A lysine near the end of a short helix sits in the middle of this site on the histidine biosynthesis bifunctional protein HisIE from Lentilactobacillus. To one side lies a hydrophobic patch where the helix meets a strand. To the other lie a tryptophan, a histidine and a glutamate. The binder is an antibody Fv, with residues numbered sequentially along each chain and not by an antibody convention.

Target sequence: MVPTIVVDDKTDQVLMMAYVNEESYQLSLKTMQTWFWSRSRKELWHKGETSGNTQQIVAIQIDCDEDTLLMRVIPAGPACHTGHTSCFYRTVVDKNQEE

Starting design: VH: DVQLQESGPSLVKPSQTLSLTCSVTGDSISRGAWSWIRKFPGNRLEYMGFVNFFGLTGYNPSLKSRISITRDTSKNQYYLDLNSVTTEDTATYYCANTLGDYWGQGTLVTVSA VL: DIVLTQSPATLSVTPGNSVSLSCRASQSASKLLHWYQQKSHESPRLLIKYASTLHSGIPSRFSGSGSGTDFTLSINSVETEDFGMYFCQQFGSDIDTFGGGTKLEIK

This is the structural model for those sequences.
């Protein structure tokens, strides 16, 4: 099971991170939509199945030591269940932010 | 609207290659993944295989020595070739996307001497 | 391969009554199961995705339930347009398989 970064192919924005196992990877390749393994639910997860916010895969890359995937996608809608385009919408620190 | 349409011969002789074309309109086959399914007399459905955007294929193991699924993105078409057919390959052949929400009308192919 | 066994093979029903169609898998398919309707001379029509998700445009009288090996398609208050064949399809293994179908007929 490997972490997978999901990136908007048009904007280069990182949308989310989730985990992929062999089964979800093969389903992703078969459907060209993102499929993950939910660690909390211990089940396969088709992103956007209920919401309609599916993610069409256009490229899959692997990192240099082959333990992390990057998927470039065309999203049908927000990646985050909160409604945000990206799950990375909260800033912990940023040297460019002013008080 | 996405539409799929099968075309090809309705009659093929045993030992020949069955060749079918799926023409796709309303979407590009350069995206997504595309499959062939057949329905035998007696209403039994069989998943034959798929081809995805990367050109990766997945075939039914019972067919893997005889089947080829290819595509031509410039024509927005994908193809089925089934080699060495017998009368047991007589079926209605459907093209469909792998999500299952778009299907062609189906084409009956009879394998007969 | 996962074998899908649909029962009953034929189900006769008076319009207005409710029915349930069974699909059993020889080994777990998780929730990776679709239901289709196919009327005479038509292509399959997707009804239920991933065991329980109603496909867009399908009437709410259709519902799906189950996980693992036992799956059910339910039709509440059957209408005359609902008669035809119903198939389940699994994709929880390397190769998809279909059930043998249930024919839903009047009476």
């Amino acid at each position: 099971m490997v972490p997978t970064i999901v990136v908007d192919d048009k904007t280069d924005q990182v949308l989310m991170m989730a985990y992929v196992n062999e089964e979800s990877y093969q389903l992703s390749l078969k459907t060209m939509q993102t499929w993950f393994w939910s660690r909390s639910r211990k089940e396969l997860w088709h992103k956007g199945e209920t919401s309609g916010n599916t993610q069409q895969i256009v490229a899959i890359q692997i990192d240099c030591d082959e333990d992390t995937l990057l998927m470039r996608v065309i999203p049908a809608g927000p990646a985050c269940h909160t409604g945000h385009t990206s799950c990375f919408y909260r800033t912990v620190v940023d040297k460019n932010q002013e008080e | 609207d996405v539409q799929l349409q099968e075309s090809g011969p309705s009659l093929v002789k045993p030992s020949q290659t069955l060749s079918l074309t799926c023409s796709v309109t309303g979407d590009s086959i350069s995206r997504g993944a595309w499959s062939w399914i057949r329905k035998f007399p007696g209403n039994r459905l069989e998943y034959m295989g798929f081809v995805n955007f990367f050109g990766l294929t997945g075939y039914n193991p019972s067919l893997k020595s005889r089947i080829s699924i290819t595509r031509d993105t410039s024509k927005n078409q994908y193809y089925l070739d089934l080699n060495s057919v017998t009368t047991e390959d007589t079926a209605t052949y459907y093209c469909a996307n792998t999500l299952g929400d778009y299907w062609g009308q189906g084409t009956l192919v009879t394998v007969s001497a | 391969d996962i074998v899908l066994t649909q029962s009953p093979a034929t189900l006769s029903v008076t319009p207005g009554n409710s029915v349930s169609l069974s699909c059993r898998a020889s080994q777990s398919a998780s929730k990776l199961l679709h239901w289709y309707q196919q009327k005479s001379h038509e292509s399959p029509r997707l009804l239920i995705k991933y065991a329980s998700t109603l496909h867009s445009g399908i009437p709410s009288r259709f519902s799906g339930s189950g996980s693992g090996t036992d799956f059910t398609l339910s039709i509440n208050s059957v209408e005359t347009e609902d008669f035809g064949m119903y198939f389940c399809q699994q994709f929880g293994s390397d190769i998809d398989t279909f059930g043998g179908g249930t024919k839903l007929e009047i009476k």

All structures here are modeled, and every effect on binding is a prediction drawn from them, not a measurement.

In the starting design, that lysine, target K30, forms a salt bridge with light-chain D96 and lies against heavy-chain Y47, F50 and T98. The heavy-chain loop CDR-H2 covers the hydrophobic patch, while light-chain CDR-L1 and CDR-L2 face target W35 and its neighbors. This design serves as the running best until a candidate improves on it.

The first candidate changes S to P at light-chain position 93, in CDR-L3. This variant is thought to leave the binder better able to bind the target. The serine has no lasting contact, whereas the proline rests on E23 and L27 of the target helix. Nearby, light-chain F91 gains target K30 and T31, and the backbone of light-chain G92 forms a hydrogen bond to K30, although light-chain L32 loses target L27. Proline offers a nonpolar ring and restricts the backbone, so it may both add surface and hold the loop in a useful shape. The substitution is carried forward.

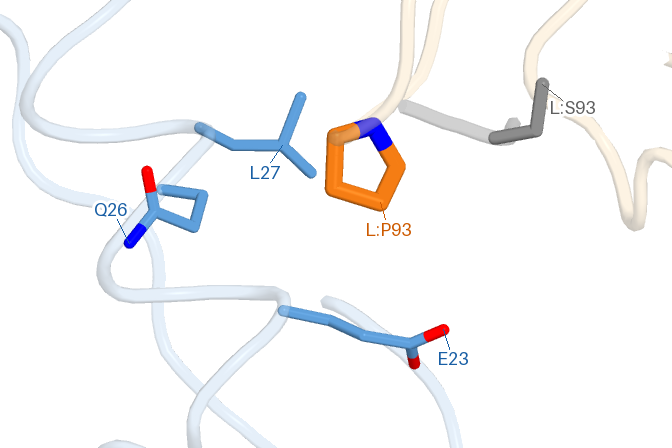
S to P at light-chain position 93, with the old binder laid onto the new pose, the old side chain in gray, the new one in orange, and target E23, Q26 and L27 in blue. Only one of the repeated predictions is pictured each time, with dashes for its possible hydrogen bonds; the text follows the consensus of the predictions, so the two can differ.

In CDR-H3, the next candidate changes T to L at heavy-chain position 98 and L to S at heavy-chain position 99. Per the model, the pair probably impairs recognition severely. The threonine lies against target K30 and hydrogen-bonds to its backbone, while the leucine that replaces it has no hydroxyl and finds no stable partner. At position 99, packing against target T31 and Q33 dwindles to a graze of T31. Either loss could account for the result, and neither substitution is kept.

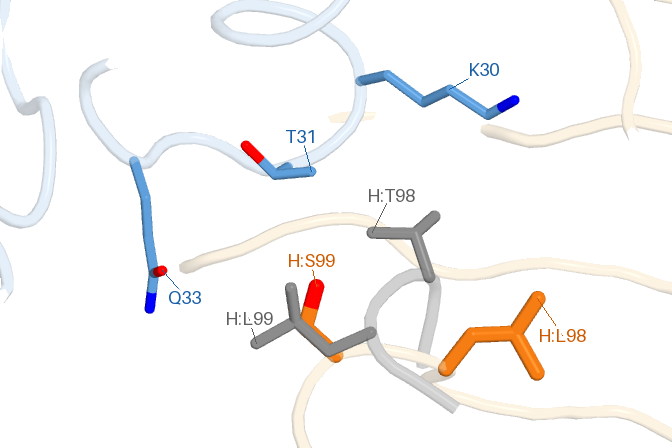
T to L at heavy-chain position 98 and L to S at 99, beside target K30, T31 and Q33.

Once L to V at light-chain position 32 and G to Y at light-chain position 92 are introduced, the predicted interaction persists essentially unaltered. The valine, in CDR-L1, keeps target W35 and adds L27. The tyrosine, in CDR-L3, reaches target E23 and L44, but the glycine's backbone hydrogen bond to K30 disappears. Light-chain F91 also loses target K30 and T31, and light-chain P93 loses target E23. New surface seems to be paid for with old contacts, and the running best stands.

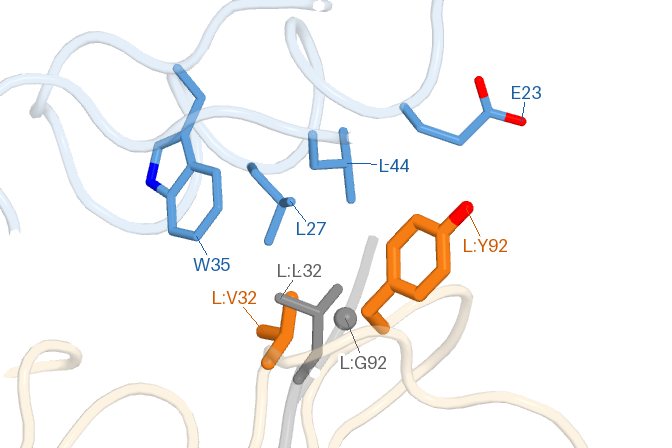
L to V at light-chain position 32 and G to Y at 92, with target E23, L27, W35 and L44.

With F to M at heavy-chain position 54, in CDR-H2, the binder is expected to bind less tightly. The phenylalanine spans the hydrophobic patch, touching target L29, M32 and the strand from I57 through I60. Methionine only brushes M32, and heavy-chain T98 loses its hydrogen bond to the target backbone. Both side chains are nonpolar, which suggests that the patch needs the breadth and rigidity of a ring as well. The phenylalanine stays.

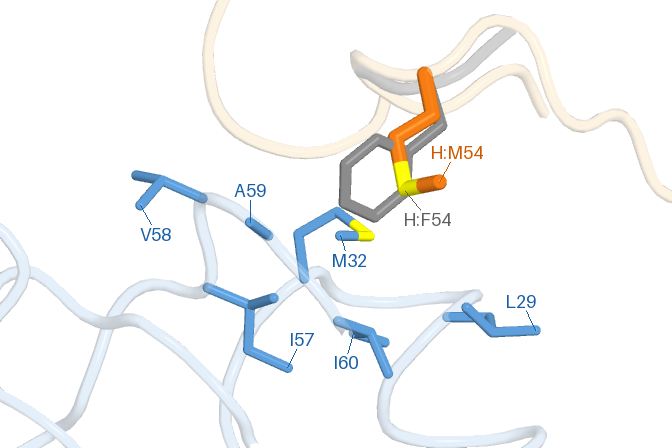
F to M at heavy-chain position 54, with target L29, M32 and I57 through I60.

A variant combining F to L at heavy-chain position 50, in CDR-H2, with T to V at heavy-chain position 98 is thought to be less able to bind the target. Both new side chains still meet target K30. Valine resembles threonine in shape but has a methyl in place of the hydroxyl, and the hydrogen bond to the K30 backbone is gone. Heavy-chain R31, N52 and F54 also lose their packing against target Q56, M32 and I57, respectively. The missing hydroxyl and the missing ring may both contribute, and the pair is set aside.

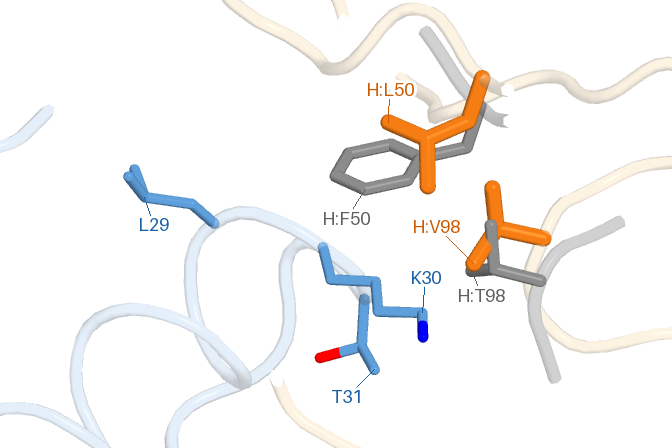
F to L at heavy-chain position 50 and T to V at 98, near target L29, K30 and T31.

Per the model, G to I at heavy-chain position 32, together with F to I at heavy-chain position 53, probably leaves recognition intact. In CDR-H1, the glycine skims target T31, M32 and Q56, and its replacement skims only M32. In CDR-H2, the new isoleucine keeps the phenylalanine's contact with target M32 and adds V58, while neighboring heavy-chain F54 loses target I57. The packing appears merely redistributed, and the running best is unchanged.

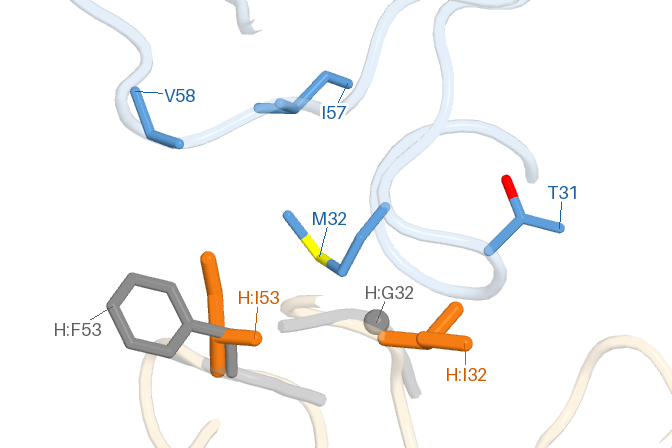
G to I at heavy-chain position 32 and F to I at 53, with target T31, M32, I57 and V58.

Once F to D at heavy-chain position 50 and T to G at heavy-chain position 98 are introduced, the interaction is predicted to weaken sharply. Both original residues flank target K30, with the threonine bonded to its backbone. The variant cannot be placed reliably on the target, so there are no new contacts to read. An aspartate might seem a natural partner for lysine, but much of a lysine side chain is hydrocarbon, and these substitutions plausibly strip away its nonpolar surroundings along with the hydrogen bond. Both are dropped.

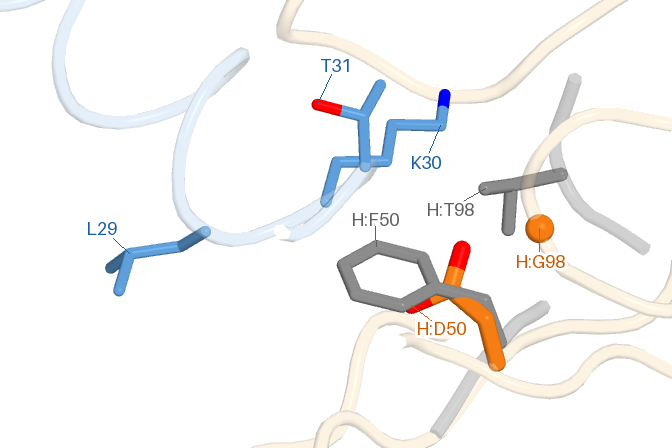
F to D at heavy-chain position 50 and T to G at 98, shown with target L29, K30 and T31.

With F to I at heavy-chain position 50 alone, the binder is expected to bind far less tightly. Isoleucine still touches target K30, but heavy-chain F54 loses target I57 and heavy-chain L56 loses target L29. These modest changes do not fully explain so large an effect. The ring may help seat CDR-H2 on the hydrophobic patch, a reading consistent with the setbacks of the candidates carrying leucine or aspartate here. Phenylalanine is retained.

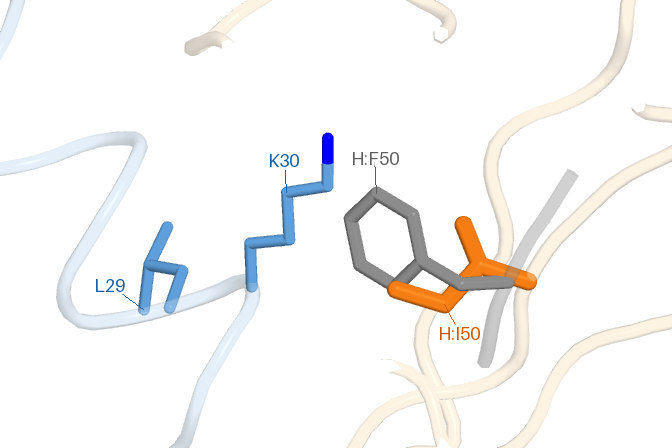
F to I at heavy-chain position 50, beside target L29 and K30.

The variant with D to Y at light-chain position 96, in CDR-L3, is thought to leave the binder much less able to bind the target. The aspartate supplies the salt bridge to target K30, and with tyrosine there the model finds no trustworthy arrangement of the complex. A likely reason is that the enclosed lysine loses its countercharge, although the bulk of the ring could also interfere. The running best keeps its aspartate.

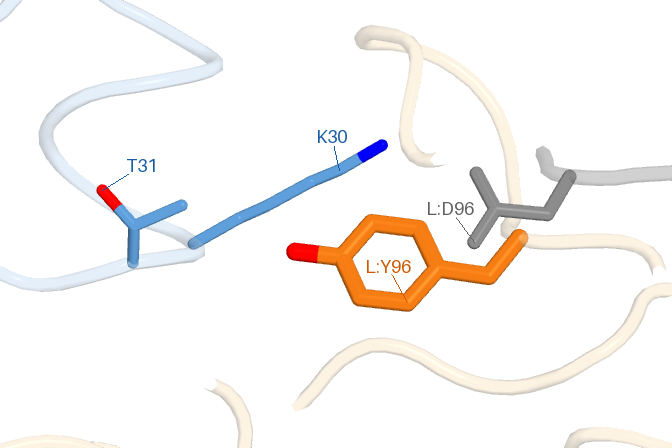
D to Y at light-chain position 96, with target K30 and T31.

Another candidate pairs F to S at heavy-chain position 53 with T to I at light-chain position 53. Per the model, this probably enhances recognition of the target. The heavy-chain serine gives up the ring's packing against target M32 and makes only glancing contact with M32 and I57. In CDR-L2, the isoleucine settles against target E49, which the threonine hardly reaches. The gain could come from this added packing, from reduced bulk beside heavy-chain F54, or from both. The two substitutions enter the running best together.

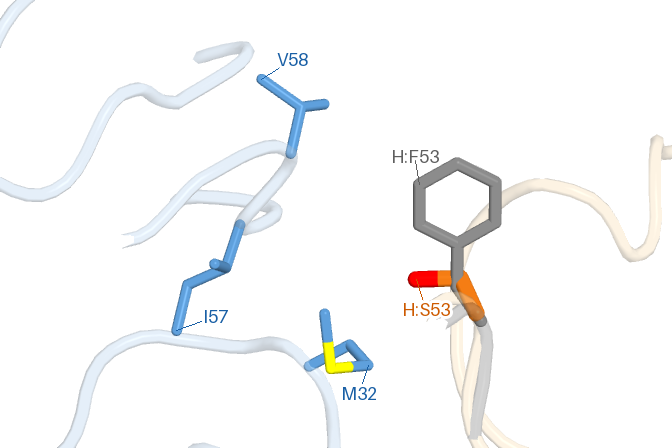
F to S at heavy-chain position 53, near target M32, I57 and V58.

Once S to L at heavy-chain position 53 and Y to R at light-chain position 50 are introduced, the computed interaction weakens. The leucine restores packing against target M32 and heavy-chain T98 gains contact with target K30, but heavy-chain F54 loses target I57. In CDR-L2, the tyrosine lies against target W35, H46 and E49 and hydrogen-bonds to H46. Arginine keeps W35 and E49 and bonds to the backbone of target L44, but leaves H46 behind. Losing the histidine may outweigh any attraction to the glutamate, though the leucine could share the cost. Neither is adopted.

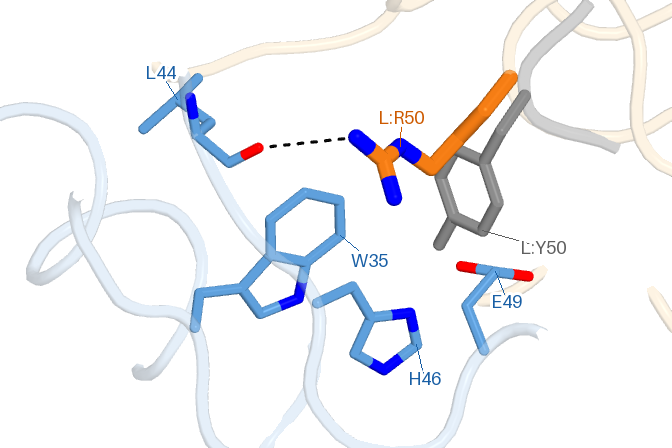
Y to R at light-chain position 50, with target W35, L44, H46 and E49.

With D to T at light-chain position 94, in CDR-L3, the binder is expected to bind about as tightly as the running best. The aspartate hydrogen-bonds to target K30 through its own backbone, whereas the threonine makes only marginal contact. Neither that bond nor the charge seems important here, perhaps because light-chain D96 already pairs with the lysine. The substitution is not carried forward.

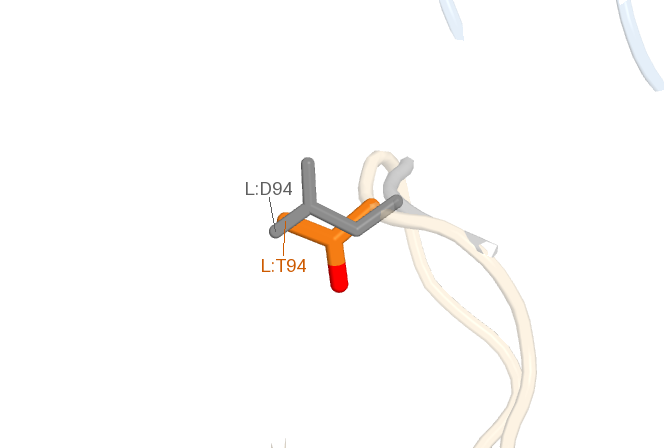
D to T at light-chain position 94, with no target residue near enough to be drawn.

The variant joining F to Q at heavy-chain position 54 with D to S at light-chain position 96 is thought to be far less able to bind the target. Glutamine only grazes target M32 and V58 in the patch that the ring covers, and serine sits at the fringe of target K30 with no salt bridge. Heavy-chain T98 gains packing against K30 but loses its hydrogen bond to that residue's backbone. Since each position also suffers when changed alone, both losses probably matter. The running best stands.

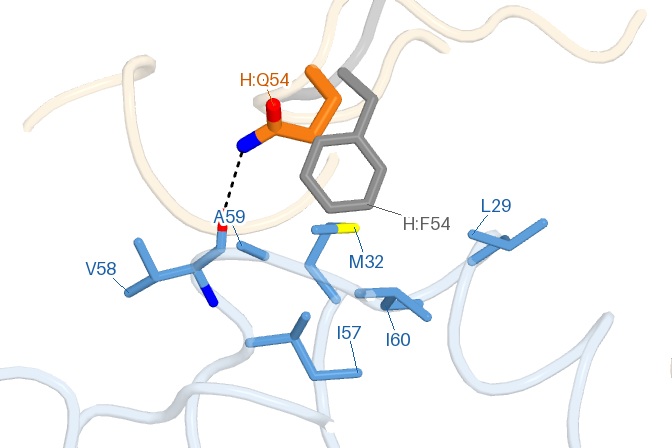
F to Q at heavy-chain position 54, with target L29, M32 and I57 through I60.

Per the model, N to M at heavy-chain position 52, in CDR-H2, probably impairs recognition greatly. The asparagine hydrogen-bonds to the backbone of target L29 and rests against M32, while the methionine variant yields no dependable binding geometry. Backbone carbonyls at the end of a helix often lack partners within the helix, and a short amide can satisfy one. Methionine cannot donate that bond and may also be too long for the space. The asparagine remains.

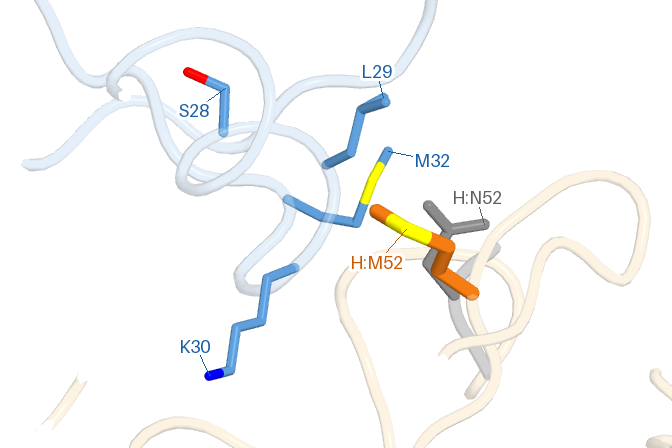
N to M at heavy-chain position 52, with the variant laid onto the earlier design's pose beside target S28, L29, K30 and M32.

Once K to H at light-chain position 31 and F to L at light-chain position 91 are introduced, the interaction is predicted to strengthen. In CDR-L1, the lysine has no consistent partner, but the histidine hydrogen-bonds to target E49. In CDR-L3, the leucine gives up the ring's contacts with target L27, K30, T31 and W35. Elsewhere, heavy-chain Y47 gains target K30, and light-chain L32 and I53 gain target L44 and T50, respectively. Light-chain P93 loses target L27, and light-chain D94 loses its bond to K30. The new hydrogen bond and a small resettling of the interface may outweigh these losses, but the contacts do not show which substitution is responsible. Both are kept.

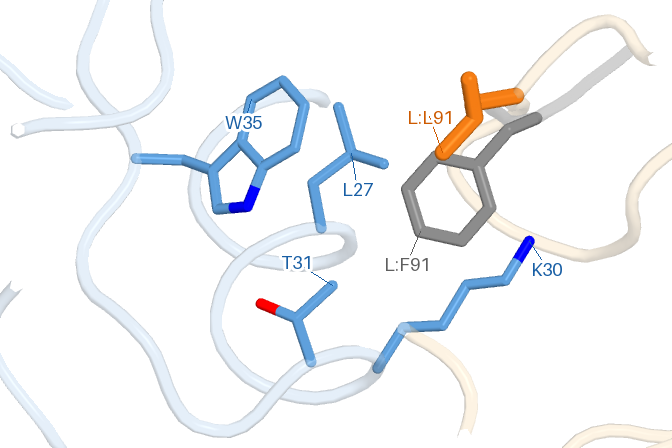
F to L at light-chain position 91, with target L27, K30, T31 and W35.

This candidate is the best design overall, and it is predicted to bind far better than the starting design, with a confidently modeled interface. It carries F to S at heavy-chain position 53 and, in the light chain, K to H at 31, T to I at 53, F to L at 91 and S to P at 93.

Final design: VH: DVQLQESGPSLVKPSQTLSLTCSVTGDSISRGAWSWIRKFPGNRLEYMGFVNSFGLTGYNPSLKSRISITRDTSKNQYYLDLNSVTTEDTATYYCANTLGDYWGQGTLVTVSA VL: DIVLTQSPATLSVTPGNSVSLSCRASQSASHLLHWYQQKSHESPRLLIKYASILHSGIPSRFSGSGSGTDFTLSINSVETEDFGMYFCQQLGPDIDTFGGGTKLEIK

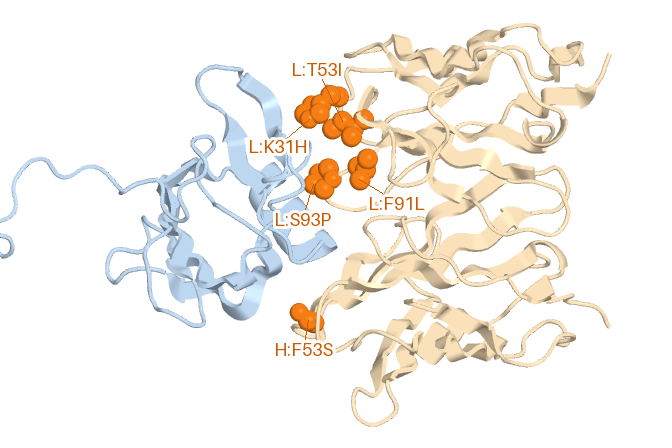
The whole final complex, with the target in pale blue, the binder in pale orange, and the side chains that differ from the start as orange spheres.

The predictions favor a binder that meets every part of target K30: a carboxylate at light-chain position 96 for its charge, an aromatic ring at heavy-chain position 50 for its hydrocarbon stem, and probably a small hydroxyl-bearing residue at heavy-chain position 98 for its backbone, although that position is never varied alone. Beside the lysine, they favor a short amide at heavy-chain position 52 to bond with the end of the helix, and a broad ring at heavy-chain position 54 to cover the hydrophobic patch. Replacing these rings with aliphatic or polar side chains, or removing the charge or the hydrogen-bonding groups, is disfavored.

The predicted gains lie around this core. Proline at light-chain position 93 suits the target helix. On the evidence of paired substitutions, the surface around target W35, H46, E49 and T50 is well served by light-chain Y50, H31 and I53, while heavy-chain position 53 and light-chain position 91 can do without their rings. The modeled binder does best when it preserves the partners of the lysine and the hydrophobic patch and refines the fit at their margins.